Nanobody designs against the flagellar assembly factor FliW

The target is FliW from Pirellulaceae: MRIDTQRFGTITLDQDQLFLFPGGLVGMETLRAWALLPDPDNASVAWLQSASRGDRALPLISPRAFFEGYRVQVSQRELAALHLKPGAELYVLTTIAGHSGQLTTNLRSPIVLNLNRRLGCQVITENDHPVRHPLRSLTAKPARPAAVPTSILSASQPPIRRAA

The starting nanobody, numbered sequentially along the chain: QVQLQESGGGLVQAGGSLRLSCAASGRTSSLNAMGWFRQAPGKEREFVTAIALRYGSTNYADSVKGRFTISRDNAKNTAYLQMNSLKPEDTAVYYCAGGLLGYSANIRDYDYWGQGTQVTVSS

Predicted structure:
Amino acid sequence: MRIDTQRFGTITLDQDQLFLFPGGLVGMETLRAWALLPDPDNASVAWLQSASRGDRALPLISPRAFFEGYRVQVSQRELAALHLKPGAELYVLTTIAGHSGQLTTNLRSPIVLNLNRRLGCQVITENDHPVRHPLRSLTAKPARPAAVPTSILSASQPPIRRAA
Amino acid sequence: QVQLQESGGGLVQAGGSLRLSCAASGRTSSLNAMGWFRQAPGKEREFVTAIALRYGSTNYADSVKGRFTISRDNAKNTAYLQMNSLKPEDTAVYYCAGGLLGYSANIRDYDYWGQGTQVTVSS
């Protein structure tokens, strides 16, 4: 499909590039189809672009690339939209807000993607994470493989795993 | 499902050049980035470079800036790594990587990996 976007111009989206958010996003609950697009200028930033509204896109980072030990504790109900099965591959992303030199990321309300099913949801963590956590730089620290795997979702989920 | 296949590795003298290729197959329209990591014996796999496939933006590790150039041919689903002015410390297994997010240096942002190709730079 083709869509005219405010930020990226006219783009072509393949079905493999779409994520369905059955409940939408906070403040945009009726917008349910979204695509991930890299930022053309910053390698650590991605955009969640609405496939139905070209003027709706959210800048995101991977918080585990910036904050070692970031964990998301959520109720089973909030995870139900993802249709999780054993071995699910999950991305956890957080929105960026603010101005140049004073950027923040919302660690309280991360976006969770089920890569296998191409489903997404935005959750509110049970952890006491800030909504406006400072980002001192948009350059992520290189992640190291942990000697002991850590989970970033604590409700009945196995640790998130990626190919080394 | 995306499969990645590297080619072009080998033995070269210090100061020489090599060109690596990585061909992607399968559900390649899902990829947002392709890149290269390398692993020398006894060391962790480290970021070398990556390119955003949609618009060609690049990211380079400091150790290779000015010597290595990444490019892509989207019609062939292939990324290329031109390595110039090679040094013995560039000796490693080079892995092609593909990701669904962006072109960051973070290894955890890459979902698909090739088998690796050996590059050996003799002094």
């Amino acid at each position: 499909m083709r869509i005219d976007t405010q930020r990226f111009g006219t783009i072509t989206l393949d079905q493999d590039q779409l994520f369905l958010f059955p409940g939408g996003l906070v403040g945009m609950e009726t917008l349910r189809a979204w695509a991930l697009l890299p930022d053309p200028d910053n390698a650590s930033v991605a955009w969640l672009q609405s496939a139905s509204r070209g003027d709706r896109a959210l800048p995101l980072i991977s918080p585990r690339a910036f904050f070692e030990g970031y964990r998301v504790q959520v109720s089973q109900r909030e995870l139900a939209a993802l249709h999780l099965k054993p071995g699910a591959e999950l991305y956890v992303l957080t929105t960026i807000a603010g101005h140049s030199g004073q950027l923040t990321t919302n660690l309280r309300s991360p976006i969770v993607l089920n890569l296998n099913r191409r489903l997404g949801c935005q959750v509110i963590t049970e952890n006491d994470h800030p909504v406006r956590h400072p980002l001192r730089s948009l350059t992520a620290k290189p992640a190291r493989p942990a000697a002991v795997p850590t989970s970033i979702l604590s409700a009945s989920q196995p640790p998130i795993r990626r190919a080394a | 499902q995306v499969q990645l296949q590297e080619s072009g590795g080998g033995l070269v003298q210090a100061g020489g050049s090599l060109r690596l290729s990585c061909a992607a197959s399968g559900r390649t329209s899902s990829l947002n980035a392709m890149g290269w990591f390398r692993q020398a014996p006894g060391k962790e796999r480290e970021f070398v470079t990556a390119i955003a496939l949609r618009y060609g933006s690049t990211n380079y590790a400091d150790s290779v800036k000015g010597r290595f150039t990444i490019s892509r041919d989207n019609a062939k689903n292939t990324a290329y790594l031109q390595m110039n002015s090679l040094k013995p410390e560039d000796t490693a297994v080079y892995y092609c990587a593909g990701g669904l997010l962006g072109y960051s240096a973070n290894i955890r942002d890459y979902d698909y990996w090739g088998q690796g190709t050996q590059v050996t730079v003799s002094s």

Nothing here was measured; all structures and binding effects are computational predictions.

Design 1. Changing the binder's Tyr103 to Leu, in CDR3 of the starting template, was predicted to be strongly affinity-reducing. The tyrosine had rested against the target's Pro38, Asn42 and Ala43 and hydrogen-bonded to the backbone of Asp39, Pro40 and Asp41. The variant could not be placed reliably, probably because leucine has neither the ring nor the hydroxyl to engage that loop.

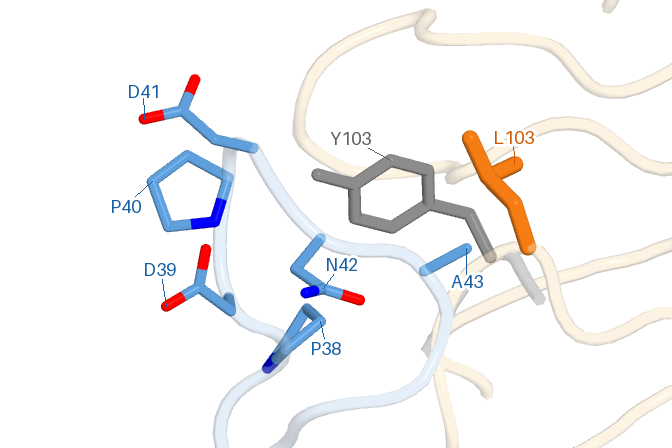
Tyr103 to Leu beside target residues Pro38 to Ala43, with the old side chain gray, the new one orange and the target's residues blue. Only one of the repeated predictions is pictured each time, with dashes for its possible hydrogen bonds; a bond that most other predictions lack is treated as absent in the text.

Design 2. The model said Leu101 to Glu, in CDR3, greatly weakened the interface. The leucine had sat against the target's Leu36, Tyr91 and Leu93, and no dependable binding mode emerged with glutamate. Burying a charge in that hydrophobic patch was the likely problem.

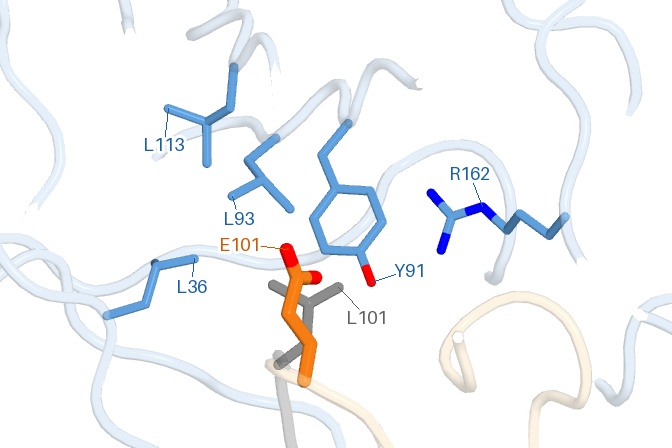
Leu101 to Glu, laid onto the template's pose, near target Leu36, Tyr91 and Leu93.

Design 3. Ser57 to Gly, in CDR2, seemed to diminish predicted affinity. Serine had leaned on the target's Pro40 and hydrogen-bonded to its backbone, whereas glycine only grazed it. The small polar side chain apparently helped hold CDR2 against the target loop.

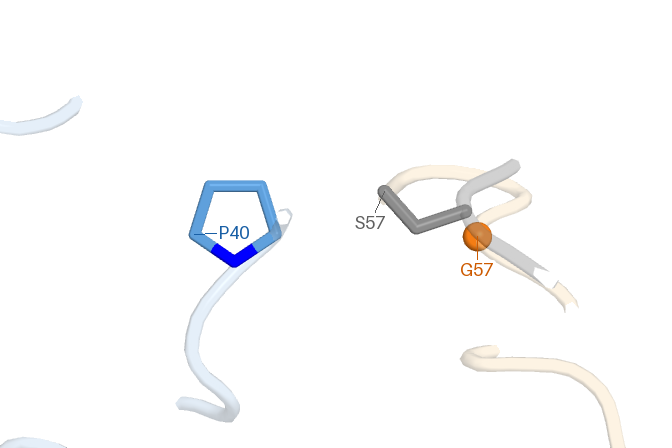
Ser57 to Gly beside target Pro40.

Design 4. The modelled interaction suffered with Tyr103 to Met. Methionine merely brushed the target's Pro40 and Ala43, making none of tyrosine's hydrogen bonds, and the binder's Ser104 lost its backbone bond to Ala43. New links from the binder's Arg108 and Asp111 to the target's Arg64 did not compensate. Like leucine, methionine seemed a poor substitute for a ring bearing a hydroxyl.

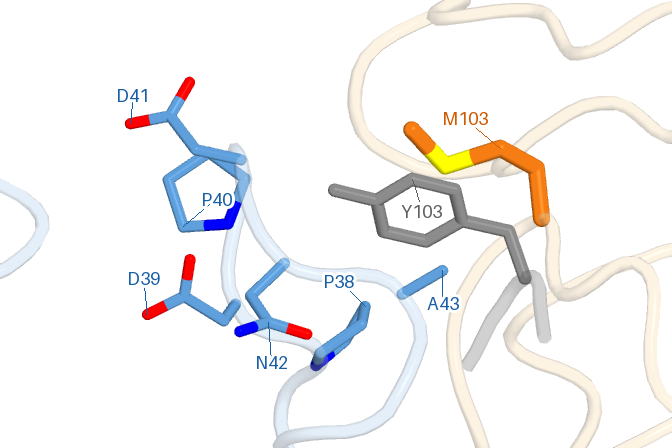
Tyr103 to Met beside target residues Pro38 to Ala43.

Design 5. The predicted effect of Tyr55 to Phe (CDR2) with Asp109 to Asn (CDR3) was positive, and this design became the template. Position 55 kept the target's Pro40 and traded Pro38 for Phe8, a reasonable setting for a nonpolar ring. Position 109 gave up a salt bridge to the target's Arg162 and lay loosely near Ser62 and Tyr91. The changes came together, so neither could be credited alone.

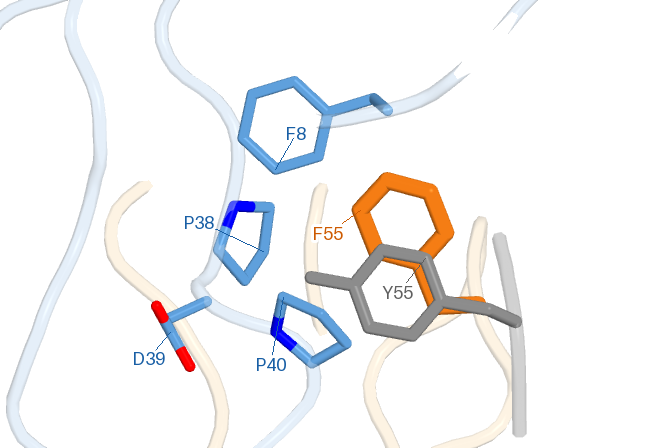
Tyr55 to Phe near target Phe8, Pro38, Asp39 and Pro40.

Design 6. For Ser30 to Gly, in CDR1, the predicted binding outlook was neutral, and the template stayed. Serine had only skimmed the target's Asp16 and Arg118, and glycine was similarly loose near Asp16 and Gln17. There was presumably little to lose.

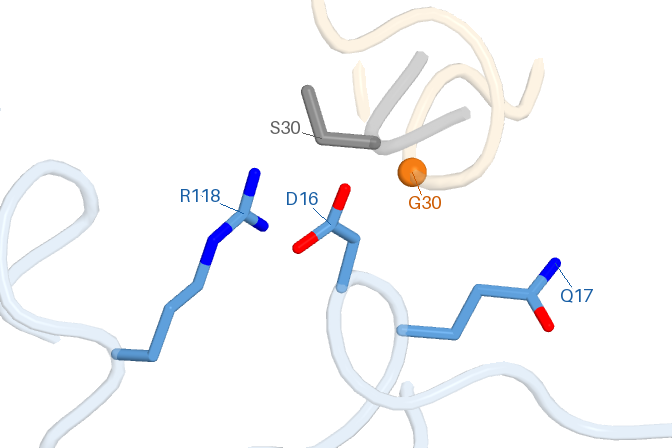
Ser30 to Gly near target Asp16, Gln17 and Arg118.

Design 7. Asn32 to Asp (CDR1) with Ser104 to Gln (CDR3) was predicted to reduce affinity sharply. Asn32 had hydrogen-bonded to the backbone of the target's Leu36 and touched Pro38, while Ser104 had paired backbone to backbone with Ala43. The variant's placement was too uncertain to show whether the added charge, the longer side chain or both were responsible.

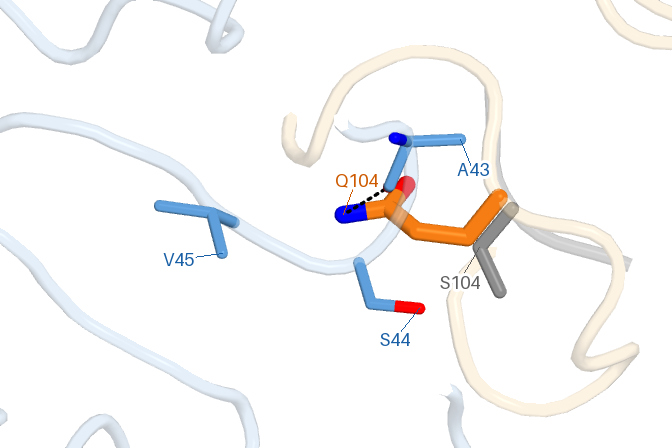
Ser104 to Gln near target Ala43, Ser44 and Val45.

Design 8. Tyr103 to Leu, now on the design 5 template, weakened the modelled interface severely. Tyrosine's hydrogen bonds to the target backbone from Asp39 to Asn42 disappeared, and leucine rested only on Ala43. The binder's Phe55 also came off Pro40, and its Asn59 off Ala43, suggesting that the tyrosine helped seat CDR2 as well.

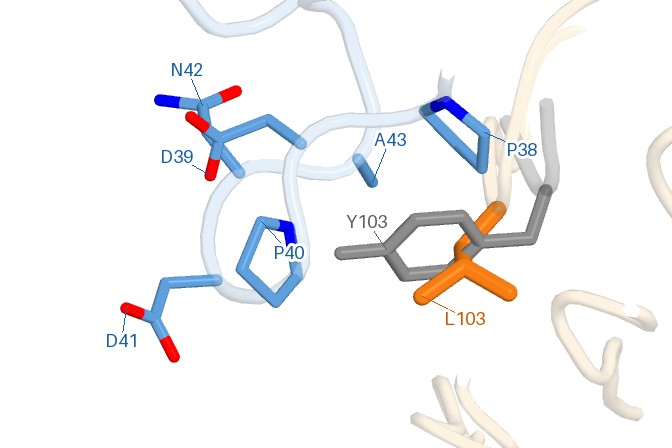
Tyr103 to Leu beside target residues Pro38 to Ala43.

Design 9. Asn32 to Asp alone seemed to diminish predicted affinity greatly. Aspartate still touched the target's Pro38 but lost the hydrogen bond to the Leu36 backbone. It cannot donate a hydrogen bond as asparagine does, and its charge was probably costly beside these nonpolar residues. This change could have accounted for design 7, leaving Gln104's effect unknown.

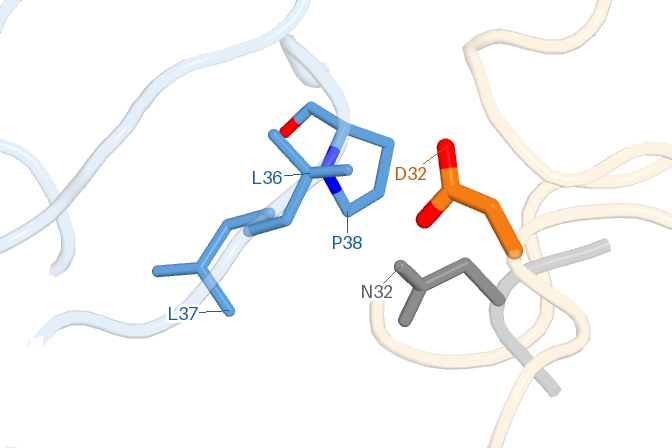
Asn32 to Asp near target Leu36, Leu37 and Pro38.

Design 10. The predicted interaction suffered badly with Asn32 to Arg plus Gly102 to Leu, in CDR3. Glycine had made only glancing contact with the target's Pro38, while Asn32 had engaged both Leu36 and Pro38. No trustworthy complex emerged. Another charge at position 32 was a plausible cause, but the two changes were not separated.

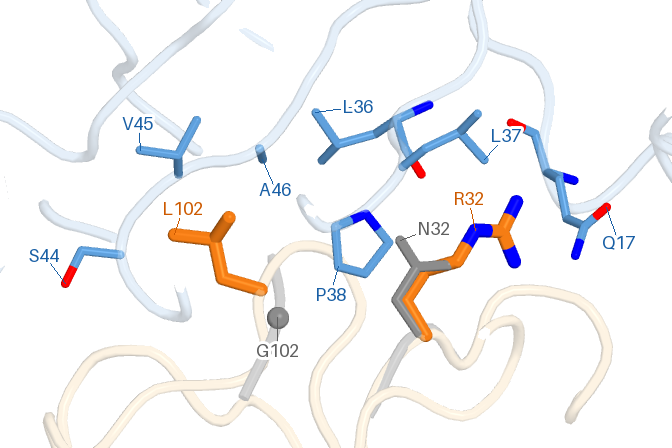
Asn32 to Arg and Gly102 to Leu, laid onto the template's pose, near target Leu36 to Pro38 and Ser44 to Ala46.

Design 11. The computed effect of Ser57 to Leu on binding was strongly negative, and the variant found no convincing position on the target. Leucine's side chain could not reproduce serine's hydrogen bond to the target's Pro40 backbone, and its bulk may have crowded the loop.

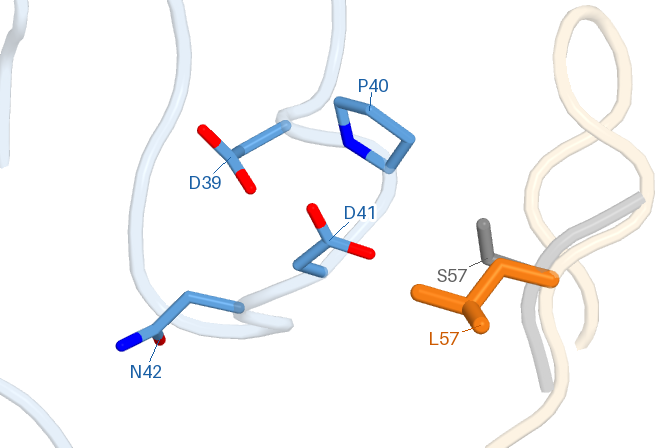
Ser57 to Leu, laid onto the template's pose, beside target Asp39 to Asn42.

Design 12. For Asn59 to Leu, in CDR2, the predicted outlook was very negative. Asparagine had simply rested on the target's Ala43, yet the variant could not be placed with confidence. That modest contact did not explain so large a drop.

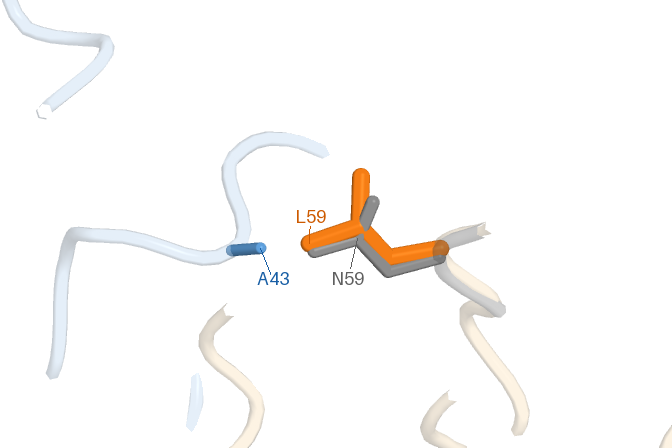
Asn59 to Leu, laid onto the template's pose, beside target Ala43.

Design 13. Ser57 to His came out as affinity-reducing in the prediction. Histidine kept contact with the target's Pro40 but not the hydrogen bond. The binder's Phe55 also lost Pro40, and its Tyr103 lost a bond to Asp41 and packing on Asn42. With glycine and leucine, this suggested that the site needed both serine's small size and its hydroxyl.

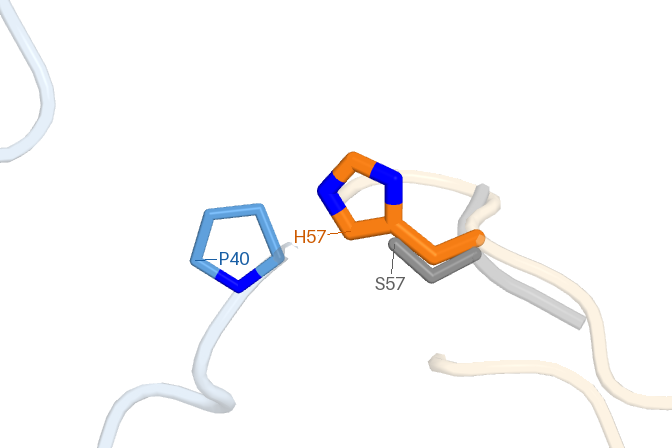
Ser57 to His beside target Pro40.

Design 14. The model said Ser30 to Thr strengthened the interface, and this became the template. Threonine itself only brushed the target's Arg118, so its own contacts did not explain the gain. Elsewhere, the binder's Arg27, Arg54 and Leu101 picked up the target's Asn116, Pro38 and Ala46, respectively, while other contacts lapsed, including Asn59 on Ala43. The branched side chain may have subtly repositioned the loops.

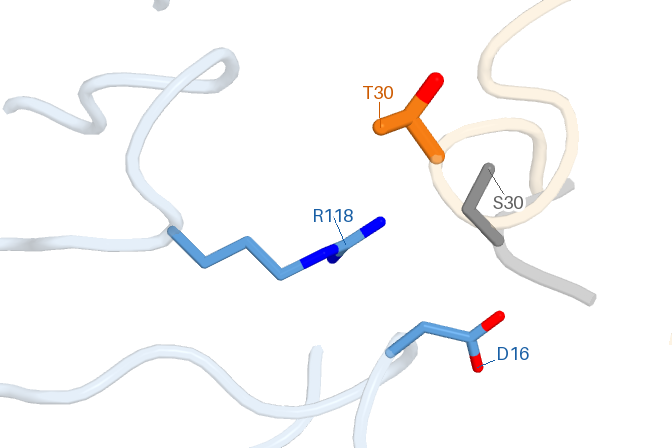
Ser30 to Thr near target Asp16 and Arg118.

Design 15. Gly102 to Phe seemed to enhance predicted affinity and was carried into the template. Glycine had hardly reached the target's Ala43, whereas the ring nestled against Ser44, Val45, Ala46, Ile61, Ser62 and Leu93. The neighbouring Leu101 of the binder shifted from Ile61 to Leu36 and Leu37. Filling this largely hydrophobic pocket apparently outweighed losing the bond from the binder's Asn32 to Leu36, so that bond was not indispensable.

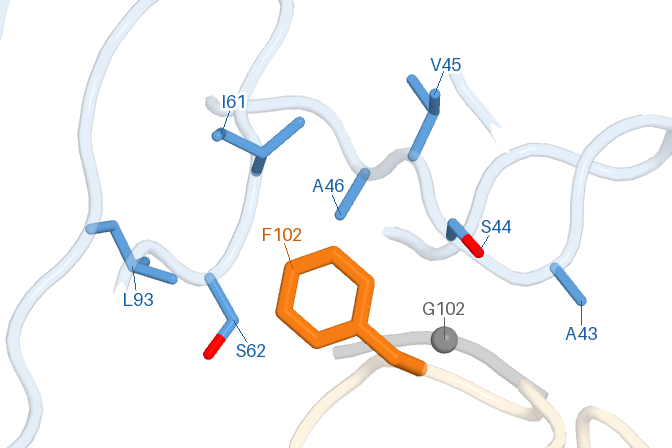
Gly102 to Phe near target Ala43 to Ala46, Ile61, Ser62 and Leu93.

Design 16. The predicted interaction was essentially unaffected by Phe55 to Tyr, so phenylalanine stayed. Tyrosine kept the target's Pro38 and Pro40, lost Phe8 and added a hydrogen bond to the Pro38 backbone, while the binder's Arg54 lost one to Gln17. These exchanges seemed to cancel. That hinted that Asn109 had mattered more in design 5, although the template had since changed.

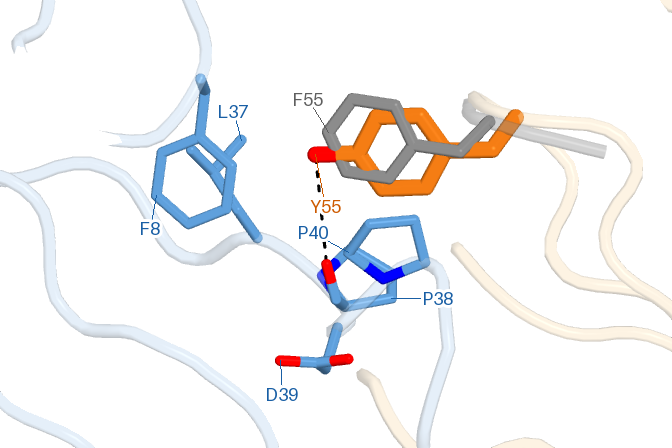
Phe55 to Tyr near target Phe8 and Leu37 to Pro40.

The best overall was design 15, which carried Ser30 to Thr, Tyr55 to Phe, Gly102 to Phe and Asp109 to Asn. It was predicted to bind far better than the starting nanobody, with a confidently modelled interface.

Its sequence: QVQLQESGGGLVQAGGSLRLSCAASGRTSTLNAMGWFRQAPGKEREFVTAIALRFGSTNYADSVKGRFTISRDNAKNTAYLQMNSLKPEDTAVYYCAGGLLFYSANIRNYDYWGQGTQVTVSS

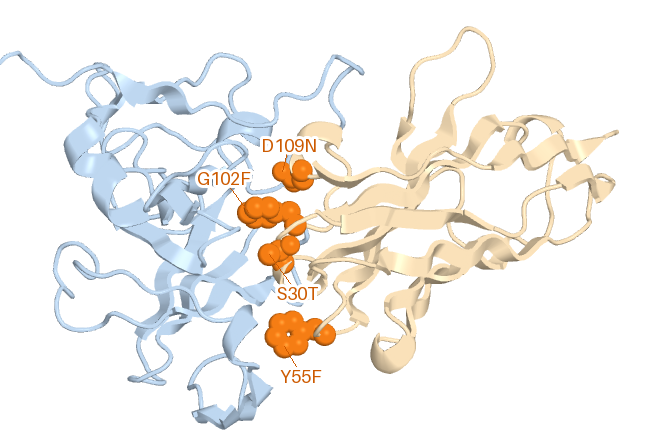
The whole final complex, with the target pale blue, the binder pale orange and the side chains that differ from the start shown as orange spheres.

For this target, the predictions favored a hydrophobic CDR3 tip, with Leu101 against the target's Leu36, Leu37, Ala46 and Leu93, and Phe102 in the pocket by Val45 and Ile61. They also favored a precise grip on the target's Pro38 to Ala43 stretch: Tyr103 for packing and hydrogen bonds to the backbone, a small hydroxyl-bearing Ser57 at Pro40, and either Phe or Tyr at 55. Neutral asparagines were preferred at 32 and 59, and threonine at 30. In the final model, polar CDR3 residues completed the interface, with Asn109 bonded to the target's Ser62 and Arg108 and Asp111 forming salt bridges to Glu68 and Arg64, though none was tested alone. The predictions argued against a negative charge at 101 or 32, possibly arginine at 32 too, aliphatic replacements for Tyr103, leucine at 59, and either removing or enlarging the side chain at 57.